Researcher: The target is a bacterial ThuA domain-containing protein, and the binder is a 66-residue minibinder.

Target sequence: MPAAKQKRILLLYGGWRGHSPKRFADFALTKLLTEYDVTCSESLRALRRPYLDGFECLLPIWTFGKLSDKQQNALLEAVAGGLGYVGWHGNASSFLECRPHKFMLGGQFVGHPGGNHIKYPVRFLNNDPLVKGLKDVTVRSEQYYLLVDPAVKVLAASPMHGGDQRWLKGVTMPMAWKKKWGRGRVFYCALGHTVDVLDTPPVTTLLKRALAWACRNSSQKF

Starting binder: GLEALEAFLEKFAESMARAFMQFYDFNRSPGDTLEDMLRHFREFLEMNEEYMEDAFQEFLEEERRR

Here is the predicted structure of the unmutated complex.
């Protein structure tokens, strides 16, 4: 018999250098993906069918970027057909002109009031196996303000600091969620401006759980 | 022909300008200089080099089928 069957992940990284995609790819390979059969790509040309159909999950480490119509359709159709999608942080600004990507992801980045060094709690809601037993964390980083789709199941949330936007202070902001796109399972976590934020044990555990949950034909319930 | 190329370039330029404005609006800061704007523009071009090449090649493939 061949070695135990591993789920296949497409690790796609590139786009805006400001989010250090190579460093996040290295983090993913060493901390999240050690039990997977990983194919790496640095090109949006990987967003094509039937190529995408050979993977159980896409992990795109990509901020901004522009998709051709063919790439856009391939991505959306592959996920709708069952490809998992696990994204973080800058993915809420991926492919800005691709409006259906916003529908699929379930949110859109607006800004990070207060800048890069806001200290804030992240509270796991204990409402789903993905977050069960996870201890809340406090991070010092960007705190994203997001517009969020009502269709998501919120897994973690944070009270906004607000920065100089005083009317935002205390607003409960979803910081991680899951949803469906057709048959595809989609997970997003707003954390991850720097690797150390994701390399925080409760967050790392959440990401590992999300990858296993999102993979095509996962035995886990939605 | 030249008419088809011009039509492509007009749509392409509009699409790229819109994409750049979205990227720039997200990344600019109060007090950015014209040199900062140029830096953002260079980042945008680098990030989308593959898209631009592929868009033009796709146009050429469509022209070959006419």
């Amino acid at each position: 018999m061949p070695a135990a069957k591993q789920k296949r992940i497409l690790l796609l990284y590139g786009g805006w250098r400001g989010h250090s995609p190579k460093r996040f790819a290295d983090f993913a390979l060493t901390k999240l993906l050690t039990e997977y059969d990983v194919t790496c790509s640095e090109s949006l040309r990987a967003l094509r069918r039937p190529y995408l159909d050979g993977f159980e999950c896409l992990l795109p480490i990509w901020t901004f970027g522009k998709l051709s119509d063919k790439q856009q359709n391939a991505l959306l159709e592959a996920v709708a057909g069952g490809l998992g999608y696990v994204g973080w942080h800058g993915n809420a600004s991926s492919f800005l002109e691709c409006r259906p990507h916003k529908f699929m992801l379930g949110g859109q980045f607006v800004g990070h009031p207060g800048g890069n060094h806001i200290k804030y709690p992240v509270r796991f809601l204990n409402n789903d196996p993905l977050v069960k037993g996870l201890k809340d964390v406090t991070v010092r980083s960007e705190q994203y303000y997001l517009l969020v789709d009502p269709a998501v199941k919120v897994l973690a949330a944070s009270p906004m600091h607000g920065g100089d936007q005083r009317w935002l202070k205390g607003v409960t902001m979803p910081m991680a969620w899951k949803k469906k796109w057709g048959r595809g399972r989609v997970f997003y976590c707003a954390l991850g401006h720097t690797v150390d934020v994701l390399d925080t044990p409760p967050v790392t555990t959440l990401l590992k759980r999300a990858l296993a949950w999102a993979c095509r034909n996962s035995s886990q319930k939605f | 022909g030249l008419e088809a190329l011009e039509a492509f370039l007009e749509k392409f330029a509009e699409s790229m300008a819109r994409a750049f404005m979205q990227f720039y609006d997200f990344n600019r800061s109060p007090g950015d200089t014209l040199e900062d704007m140029l830096r953002h523009f260079r980042e945008f071009l680098e990030m989308n080099e593959e898209y631009m090449e592929d868009a033009f090649q796709e146009f050429l493939e469509e022209e070959r089928r006419r």

What is the site like?

Modeller: It is mostly loops. The target offers nonpolar surface at Trp16, Phe64, Leu96 and Phe109, and charges at Arg17, Arg45, Lys66 and Glu97. Two binder helices lie against it. Every structure and outcome here is a model's prediction, and none is a measurement.

Researcher: Binder Ala19, in the first helix, grazes target Lys66 and Glu97. What does changing alanine 19 to glycine do to affinity?

Modeller: It is predicted to raise it, so this mutant becomes the current lead. Gly19 only brushes Glu97, but binder Ser15 gains a backbone hydrogen bond to Lys66, while a few contacts elsewhere drop out. Removing the methyl group may let the helix settle closer.

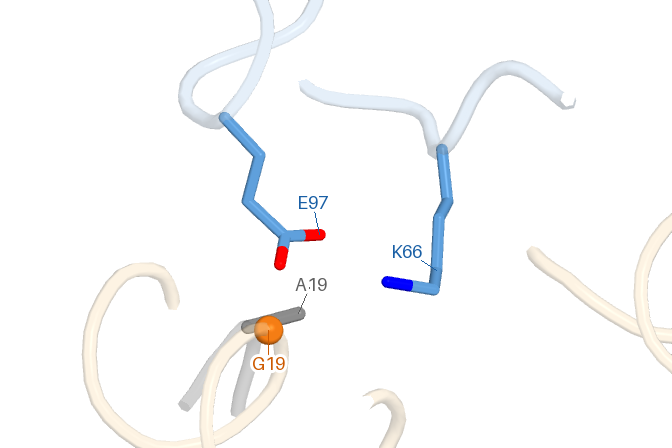
Alanine 19 to glycine near target Lys66 and Glu97, with the old side chain gray, the new one orange and target residues blue. Here and below, any dashes link polar atoms that lie close in one sampled model; a bond that most other predictions lack is treated as absent in the text.

Researcher: Binder Phe26 rests on target Phe64, Leu96 and Phe109, and binder Tyr51 on target Lys66, Leu67 and Ser68. Should phenylalanine 26 to isoleucine with tyrosine 51 to lysine go into affinity maturation?

Modeller: No; the pair seems to undermine predicted binding badly. No reliable bound arrangement emerges. Two rings go at once and a positive charge may land beside Lys66, so either substitution could be responsible.

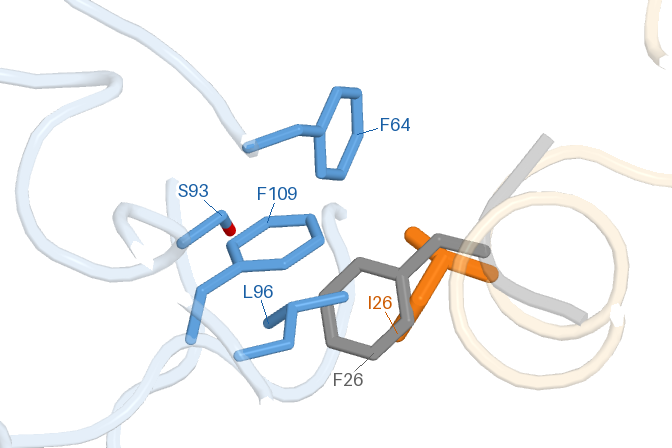
Phenylalanine 26 to isoleucine, overlaid on the earlier pose, with target Phe64, Ser93, Leu96 and Phe109.

Researcher: Binder Glu43, in the second helix, just reaches target Trp16. Would binding be better or worse after glutamate 43 to leucine?

Modeller: Far worse, in the prediction. The model cannot place the binder with confidence, which losing so faint a contact doesn't explain.

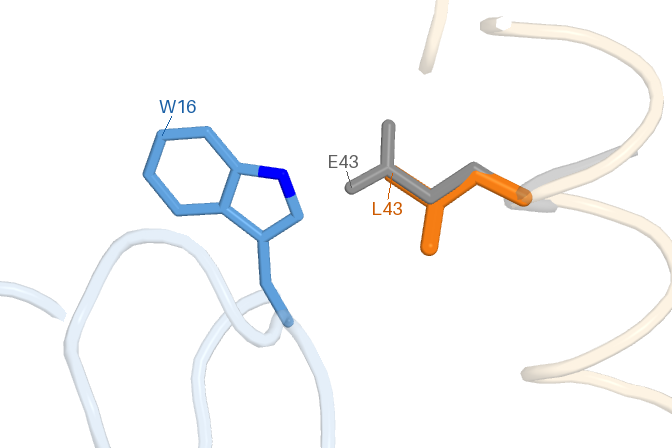
Glutamate 43 to leucine, overlaid on the earlier pose, with target Trp16.

Researcher: Binder Phe23 lies against target Trp16 and Phe64. What does phenylalanine 23 to tryptophan do to affinity?

Modeller: It is expected to reduce it. Trp23 keeps Phe64 but loses Trp16, although two contacts return in the second helix. The double ring may be too bulky to sit well here.

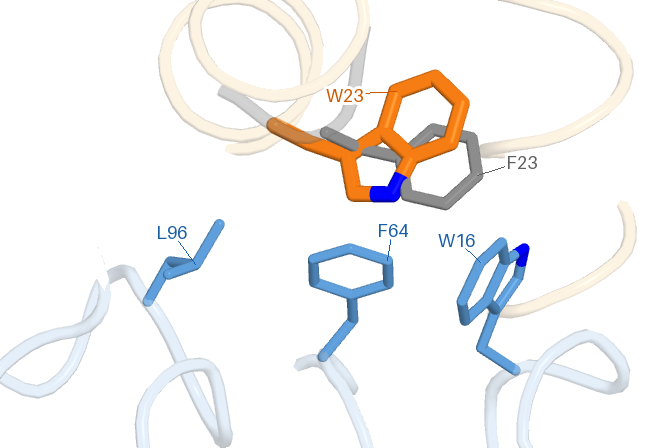
Phenylalanine 23 to tryptophan, with target Trp16, Phe64 and Leu96.

Researcher: Binder Glu50 hydrogen-bonds to target Ser43, and both it and binder Glu53 form salt bridges with target Arg45. Should we take forward glutamate 50 to histidine with glutamate 53 to aspartate?

Modeller: No; modelled binding suffers greatly, and the binder's placement becomes uncertain. Removing one acid and shortening the other could leave Arg45 poorly paired, though their shares can't be separated.

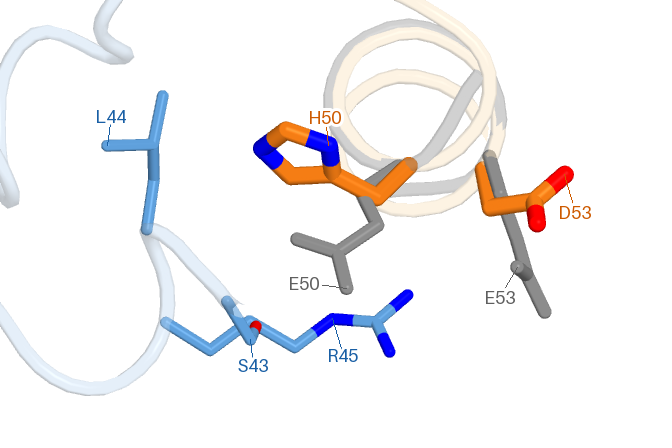
Glutamate 50 to histidine and glutamate 53 to aspartate, overlaid on the earlier pose, with target Ser43, Leu44 and Arg45.

Researcher: Binder Met16 leans on target Lys66. Is binding better or worse after methionine 16 to glycine?

Modeller: Much worse, the model suggests, with no convincing complex. Methionine can cover the greasy stem of a lysine. Glycine offers no such cover and may also loosen the helix.

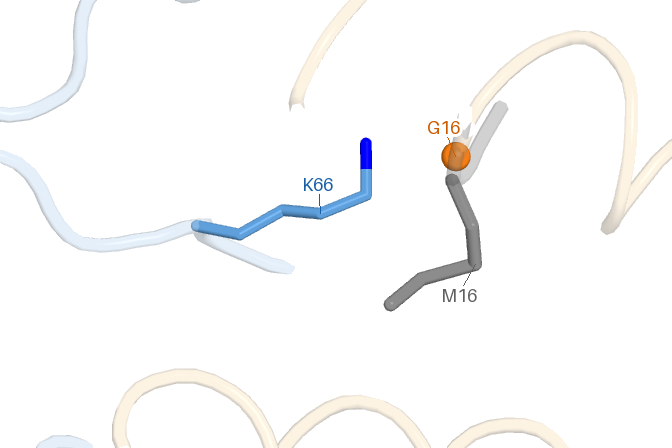
Methionine 16 to glycine, overlaid on the earlier pose, with target Lys66.

Researcher: Binder Gly19 skims target Glu97. How does glycine 19 to phenylalanine affect affinity?

Modeller: It lowers predicted affinity sharply, and no dependable pose remains. Since glycine also beats alanine, there is probably very little room here.

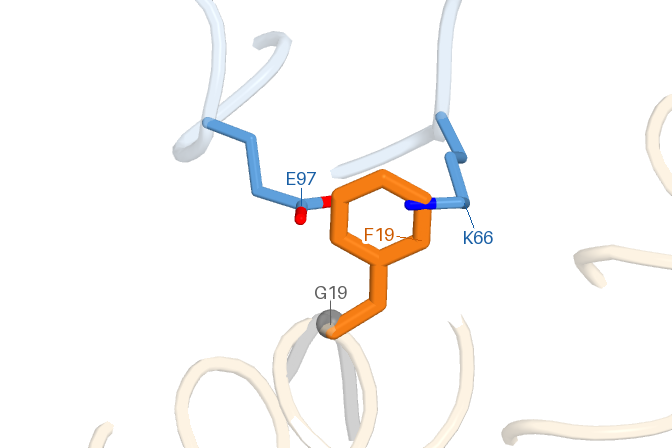
Glycine 19 to phenylalanine, overlaid on the earlier pose, with target Lys66 and Glu97.

Researcher: Binder Phe23 contacts target Trp16 and Phe64, and binder Glu43 grazes Trp16. Do phenylalanine 23 to tyrosine and glutamate 43 to aspartate belong in the maturation round?

Modeller: They are optional; predicted binding seems unaffected, and the current lead stays. Tyr23 holds only Phe64, and Asp43 has no lasting contact. Tyrosine loses Trp16 just as tryptophan does, so bulk seems the likelier problem with tryptophan.

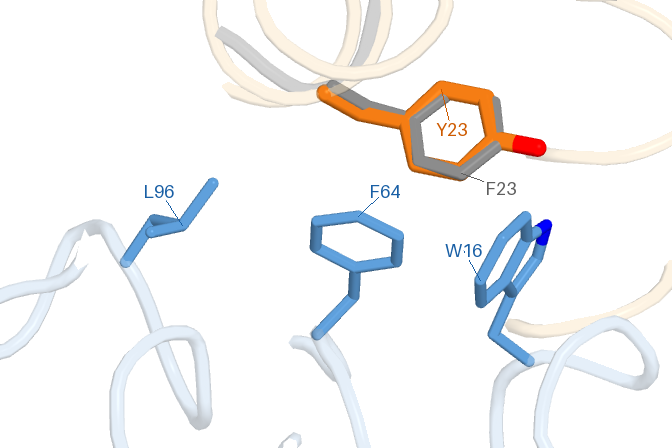
Phenylalanine 23 to tyrosine, with target Trp16, Phe64 and Leu96.

Researcher: Binder Phe23 sits on target Trp16 and Phe64, and binder Phe26 on target Phe64, Leu96 and Phe109. Would it bind better or worse with phenylalanine 23 to tyrosine and phenylalanine 26 to glutamine?

Modeller: Better, by prediction, and both join the current lead. Tyr23 touches Phe64, while Gln26 keeps all three neighbours and adds a hydrogen bond to target Ser93. Binder Glu50 also regains a hydrogen bond to the backbone of target Leu44. The glutamine's amide may suit a polar spot in this nonpolar patch, but neither substitution is tested alone.

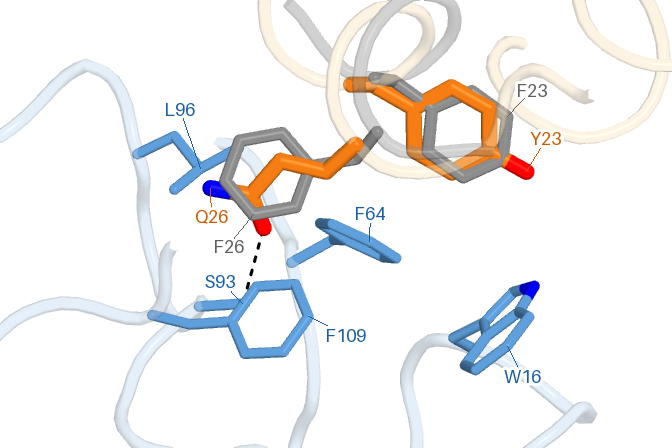
Phenylalanine 26 to glutamine and phenylalanine 23 to tyrosine, with target Trp16, Phe64, Ser93, Leu96 and Phe109.

Researcher: Binder Ser15 hydrogen-bonds to target Lys66, and binder Glu50 engages target Ser43, Leu44 and Arg45. What happens to affinity with serine 15 to glutamate and glutamate 50 to serine?

Modeller: It is computed to fall steeply, leaving no trustworthy pose. Serine is probably too short to replace Glu50's network, and glutamate may crowd position 15. Either could account for it.

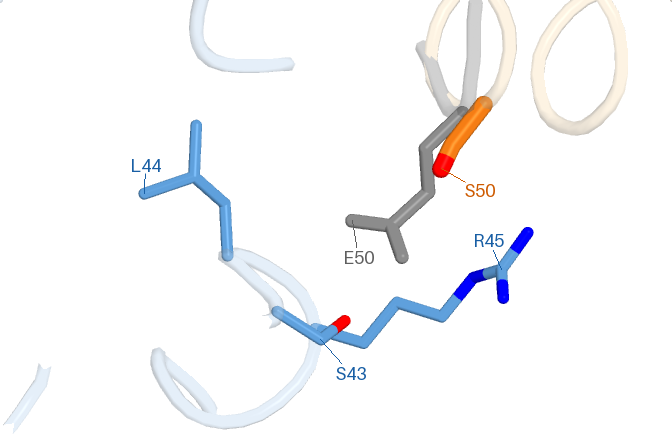
Glutamate 50 to serine, overlaid on the earlier pose, with target Ser43, Leu44 and Arg45.

Researcher: Binder Gln22 lies on target Leu96 and Glu97, hydrogen-bonding to the latter's backbone, and binder Asn27 on target Trp16 and Phe64. Should glutamine 22 to methionine with asparagine 27 to valine go forward?

Modeller: Yes; together they seem to boost predicted binding, and both enter the current lead. Each keeps its neighbours, though the hydrogen bond goes, and binder Tyr23 now reaches Trp16. Nonpolar side chains plausibly match this surface better than amides do, but the credit belongs to the pair.

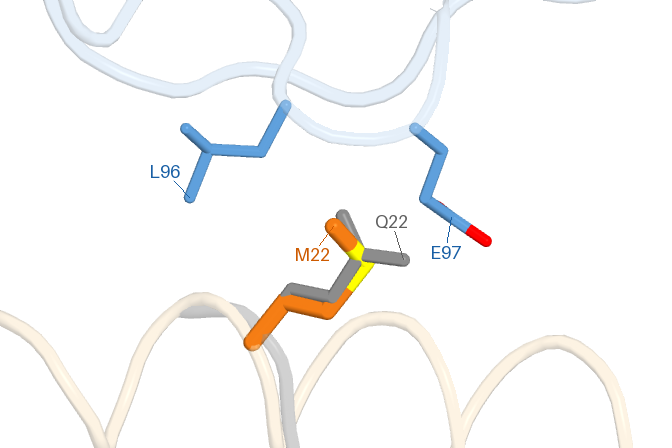
Glutamine 22 to methionine, with target Leu96 and Glu97.

Researcher: Binder Glu46 forms a salt bridge with target Arg17, and binder Glu53 with target Arg45. Is it better or worse after glutamate 46 to glutamine and glutamate 53 to aspartate?

Modeller: Neither; predicted binding is similar, so the current lead stands. Gln46 loses contact and Asp53 hardly reaches Arg45. Both bridges look dispensable, which casts suspicion on histidine 50 in the earlier mutant containing Asp53.

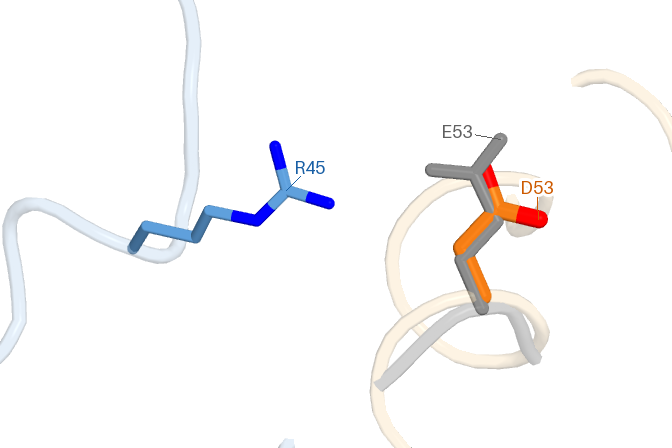
Glutamate 53 to aspartate, with target Arg45.

Researcher: Binder Gln57 has no regular contact with the target. What does glutamine 57 to glutamate do to affinity?

Modeller: It is predicted to leave it alone, and isn't kept. Glu57 makes no lasting contact either, so its charge presumably finds no partner.

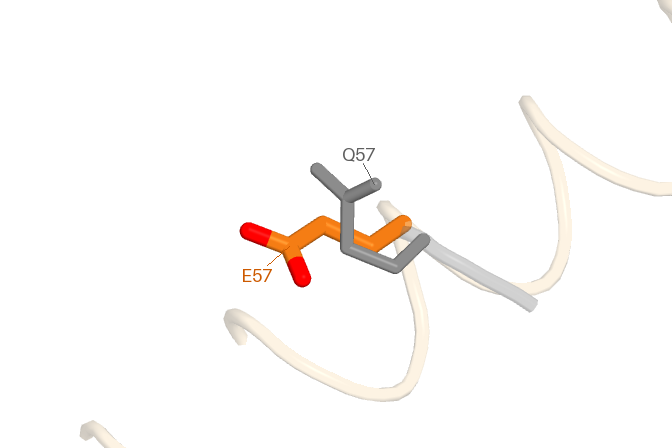
Glutamine 57 to glutamate, with no target residue close enough to draw.

Researcher: Binder Tyr24 makes no consistent target contact, while binder Asp54 forms a salt bridge with target Arg45. Should tyrosine 24 to glutamine with aspartate 54 to valine go into maturation?

Modeller: No; they seem to weaken modelled binding severely. Gln24 stays off the target, Val54 rests against Arg45, and binder Glu53 loses its bridge too. The cause could be the lost charge pairs or a change within the binder.

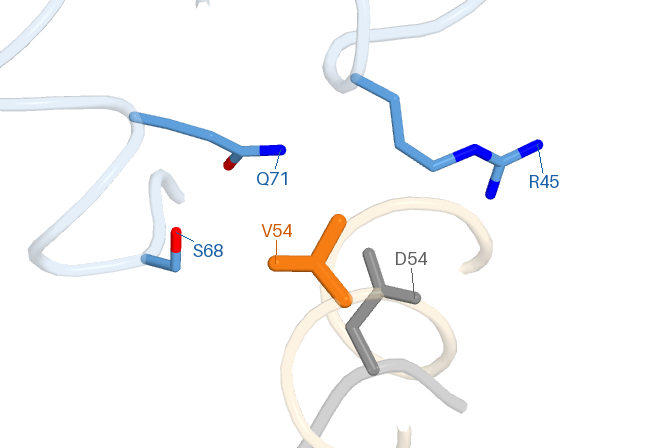
Aspartate 54 to valine, with target Arg45, Ser68 and Gln71.

Researcher: Binder Tyr51 covers target Lys66, Leu67 and Ser68. Would binding be better or worse after tyrosine 51 to arginine?

Modeller: Far worse, according to the model. Arg51 gains a salt bridge with target Glu97 but brings positive charge close to Lys66, and binder Ser15 and Met16 both lose hold of that lysine. Repulsion and the missing ring probably unsettle the whole cluster.

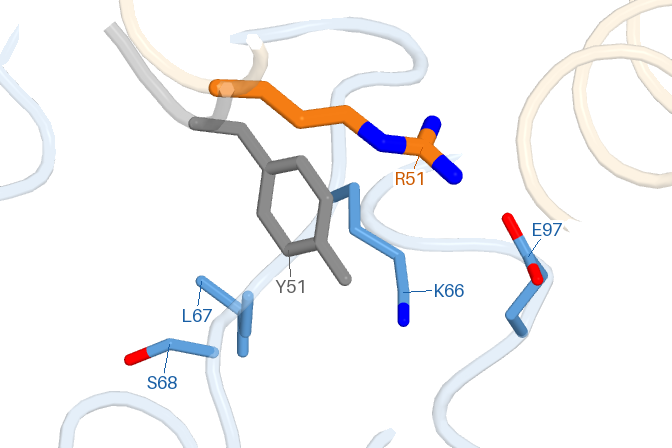
Tyrosine 51 to arginine, with target Lys66, Leu67, Ser68 and Glu97.

Researcher: Binder Glu46 pairs with target Arg17, and binder Asp54 with target Arg45. How does affinity respond to glutamate 46 to asparagine with aspartate 54 to tyrosine?

Modeller: Predicted affinity drops heavily, with no credible placement of the binder. The Arg17 bridge already looks expendable, so tyrosine's bulk is a suspect, though asparagine could also weaken the helix.

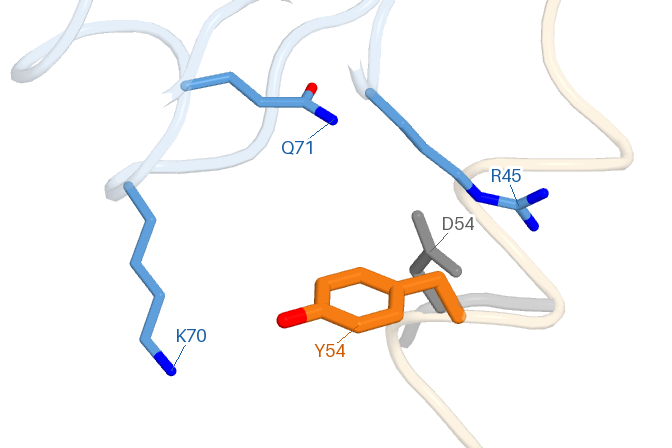
Aspartate 54 to tyrosine, overlaid on the earlier pose, with target Arg45, Lys70 and Gln71.

Researcher: Is aspartate 54 to valine worth including alone, given that binder Asp54 bridges to target Arg45?

Modeller: It is optional; computed binding is about the same, and the current lead stays. Val54 lies against Arg45, and a few contacts appear around target Lys66 and Glu97. That implicates tyrosine 24 to glutamine in the earlier pair, at least alongside valine. Tyr24 may support the binder's own fold.

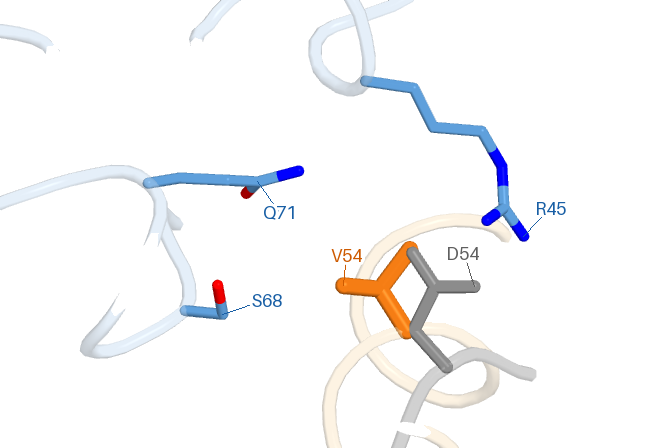
Aspartate 54 to valine, with target Arg45, Ser68 and Gln71.

Researcher: Binder Glu50 holds target Ser43, Leu44 and Arg45, and binder Tyr51 spans target Lys66 to Ser68. Is it better or worse after glutamate 50 to proline with tyrosine 51 to arginine?

Modeller: Much worse, in the prediction. Pro50 scarcely meets Arg45, Arg51 touches only Ser68, and binder Glu53 loses its bridge. Proline may distort the helix, but the arginine is very damaging even alone.

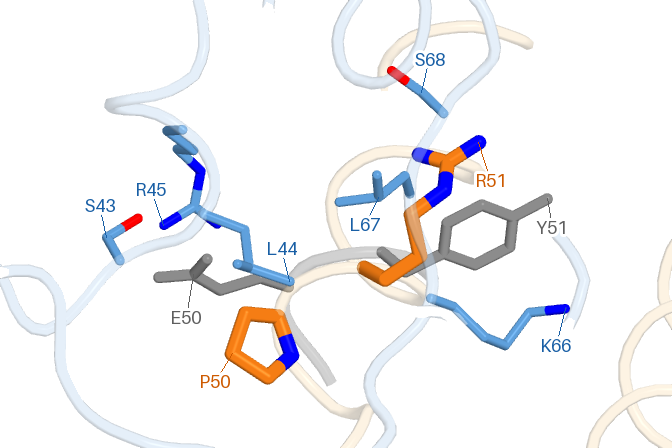
Tyrosine 51 to arginine and glutamate 50 to proline, with target Ser43, Leu44, Arg45, Lys66, Leu67 and Ser68.

Researcher: Which design is best overall?

Modeller: The one carrying Gly19, Met22, Tyr23, Gln26 and Val27. It is predicted to bind far better than the start, with a confidently modelled interface.

Final binder: GLEALEAFLEKFAESMARGFMMYYDQVRSPGDTLEDMLRHFREFLEMNEEYMEDAFQEFLEEERRR

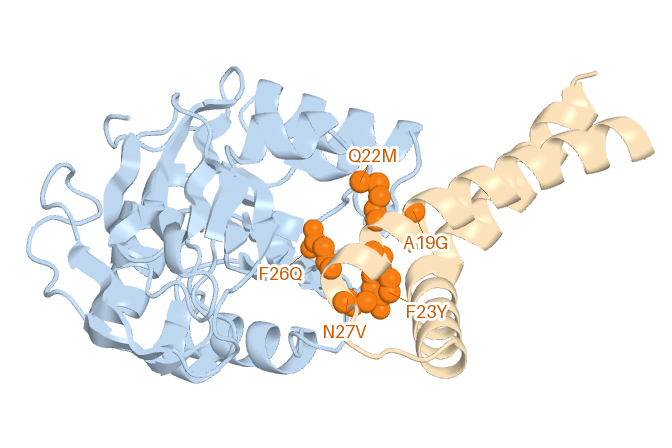
The final complex, with the target pale blue, the binder pale orange and side chains that differ from the start as orange spheres.

Researcher: What does this target want from a binder?

Modeller: In the binder's first helix, the predictions favor glycine at 19, a single aromatic ring at 23, and nonpolar Met22 and Val27 against target Leu96, Trp16 and Phe64. At 26 they favor glutamine, which both packs and hydrogen-bonds to target Ser93. Around target Lys66, they favor keeping binder Ser15, Met16 and Tyr51. Binder Glu50 looks central at target Ser43 to Arg45, though it is only ever replaced alongside another residue. The salt bridges from binder positions 46, 53 and 54 appear less important.

The predictions argue against bulk at binder position 19, glycine at 16, tryptophan at 23, leucine at 43 and positive charge at 51, and for keeping Tyr24 even though it makes no steady contact with the target.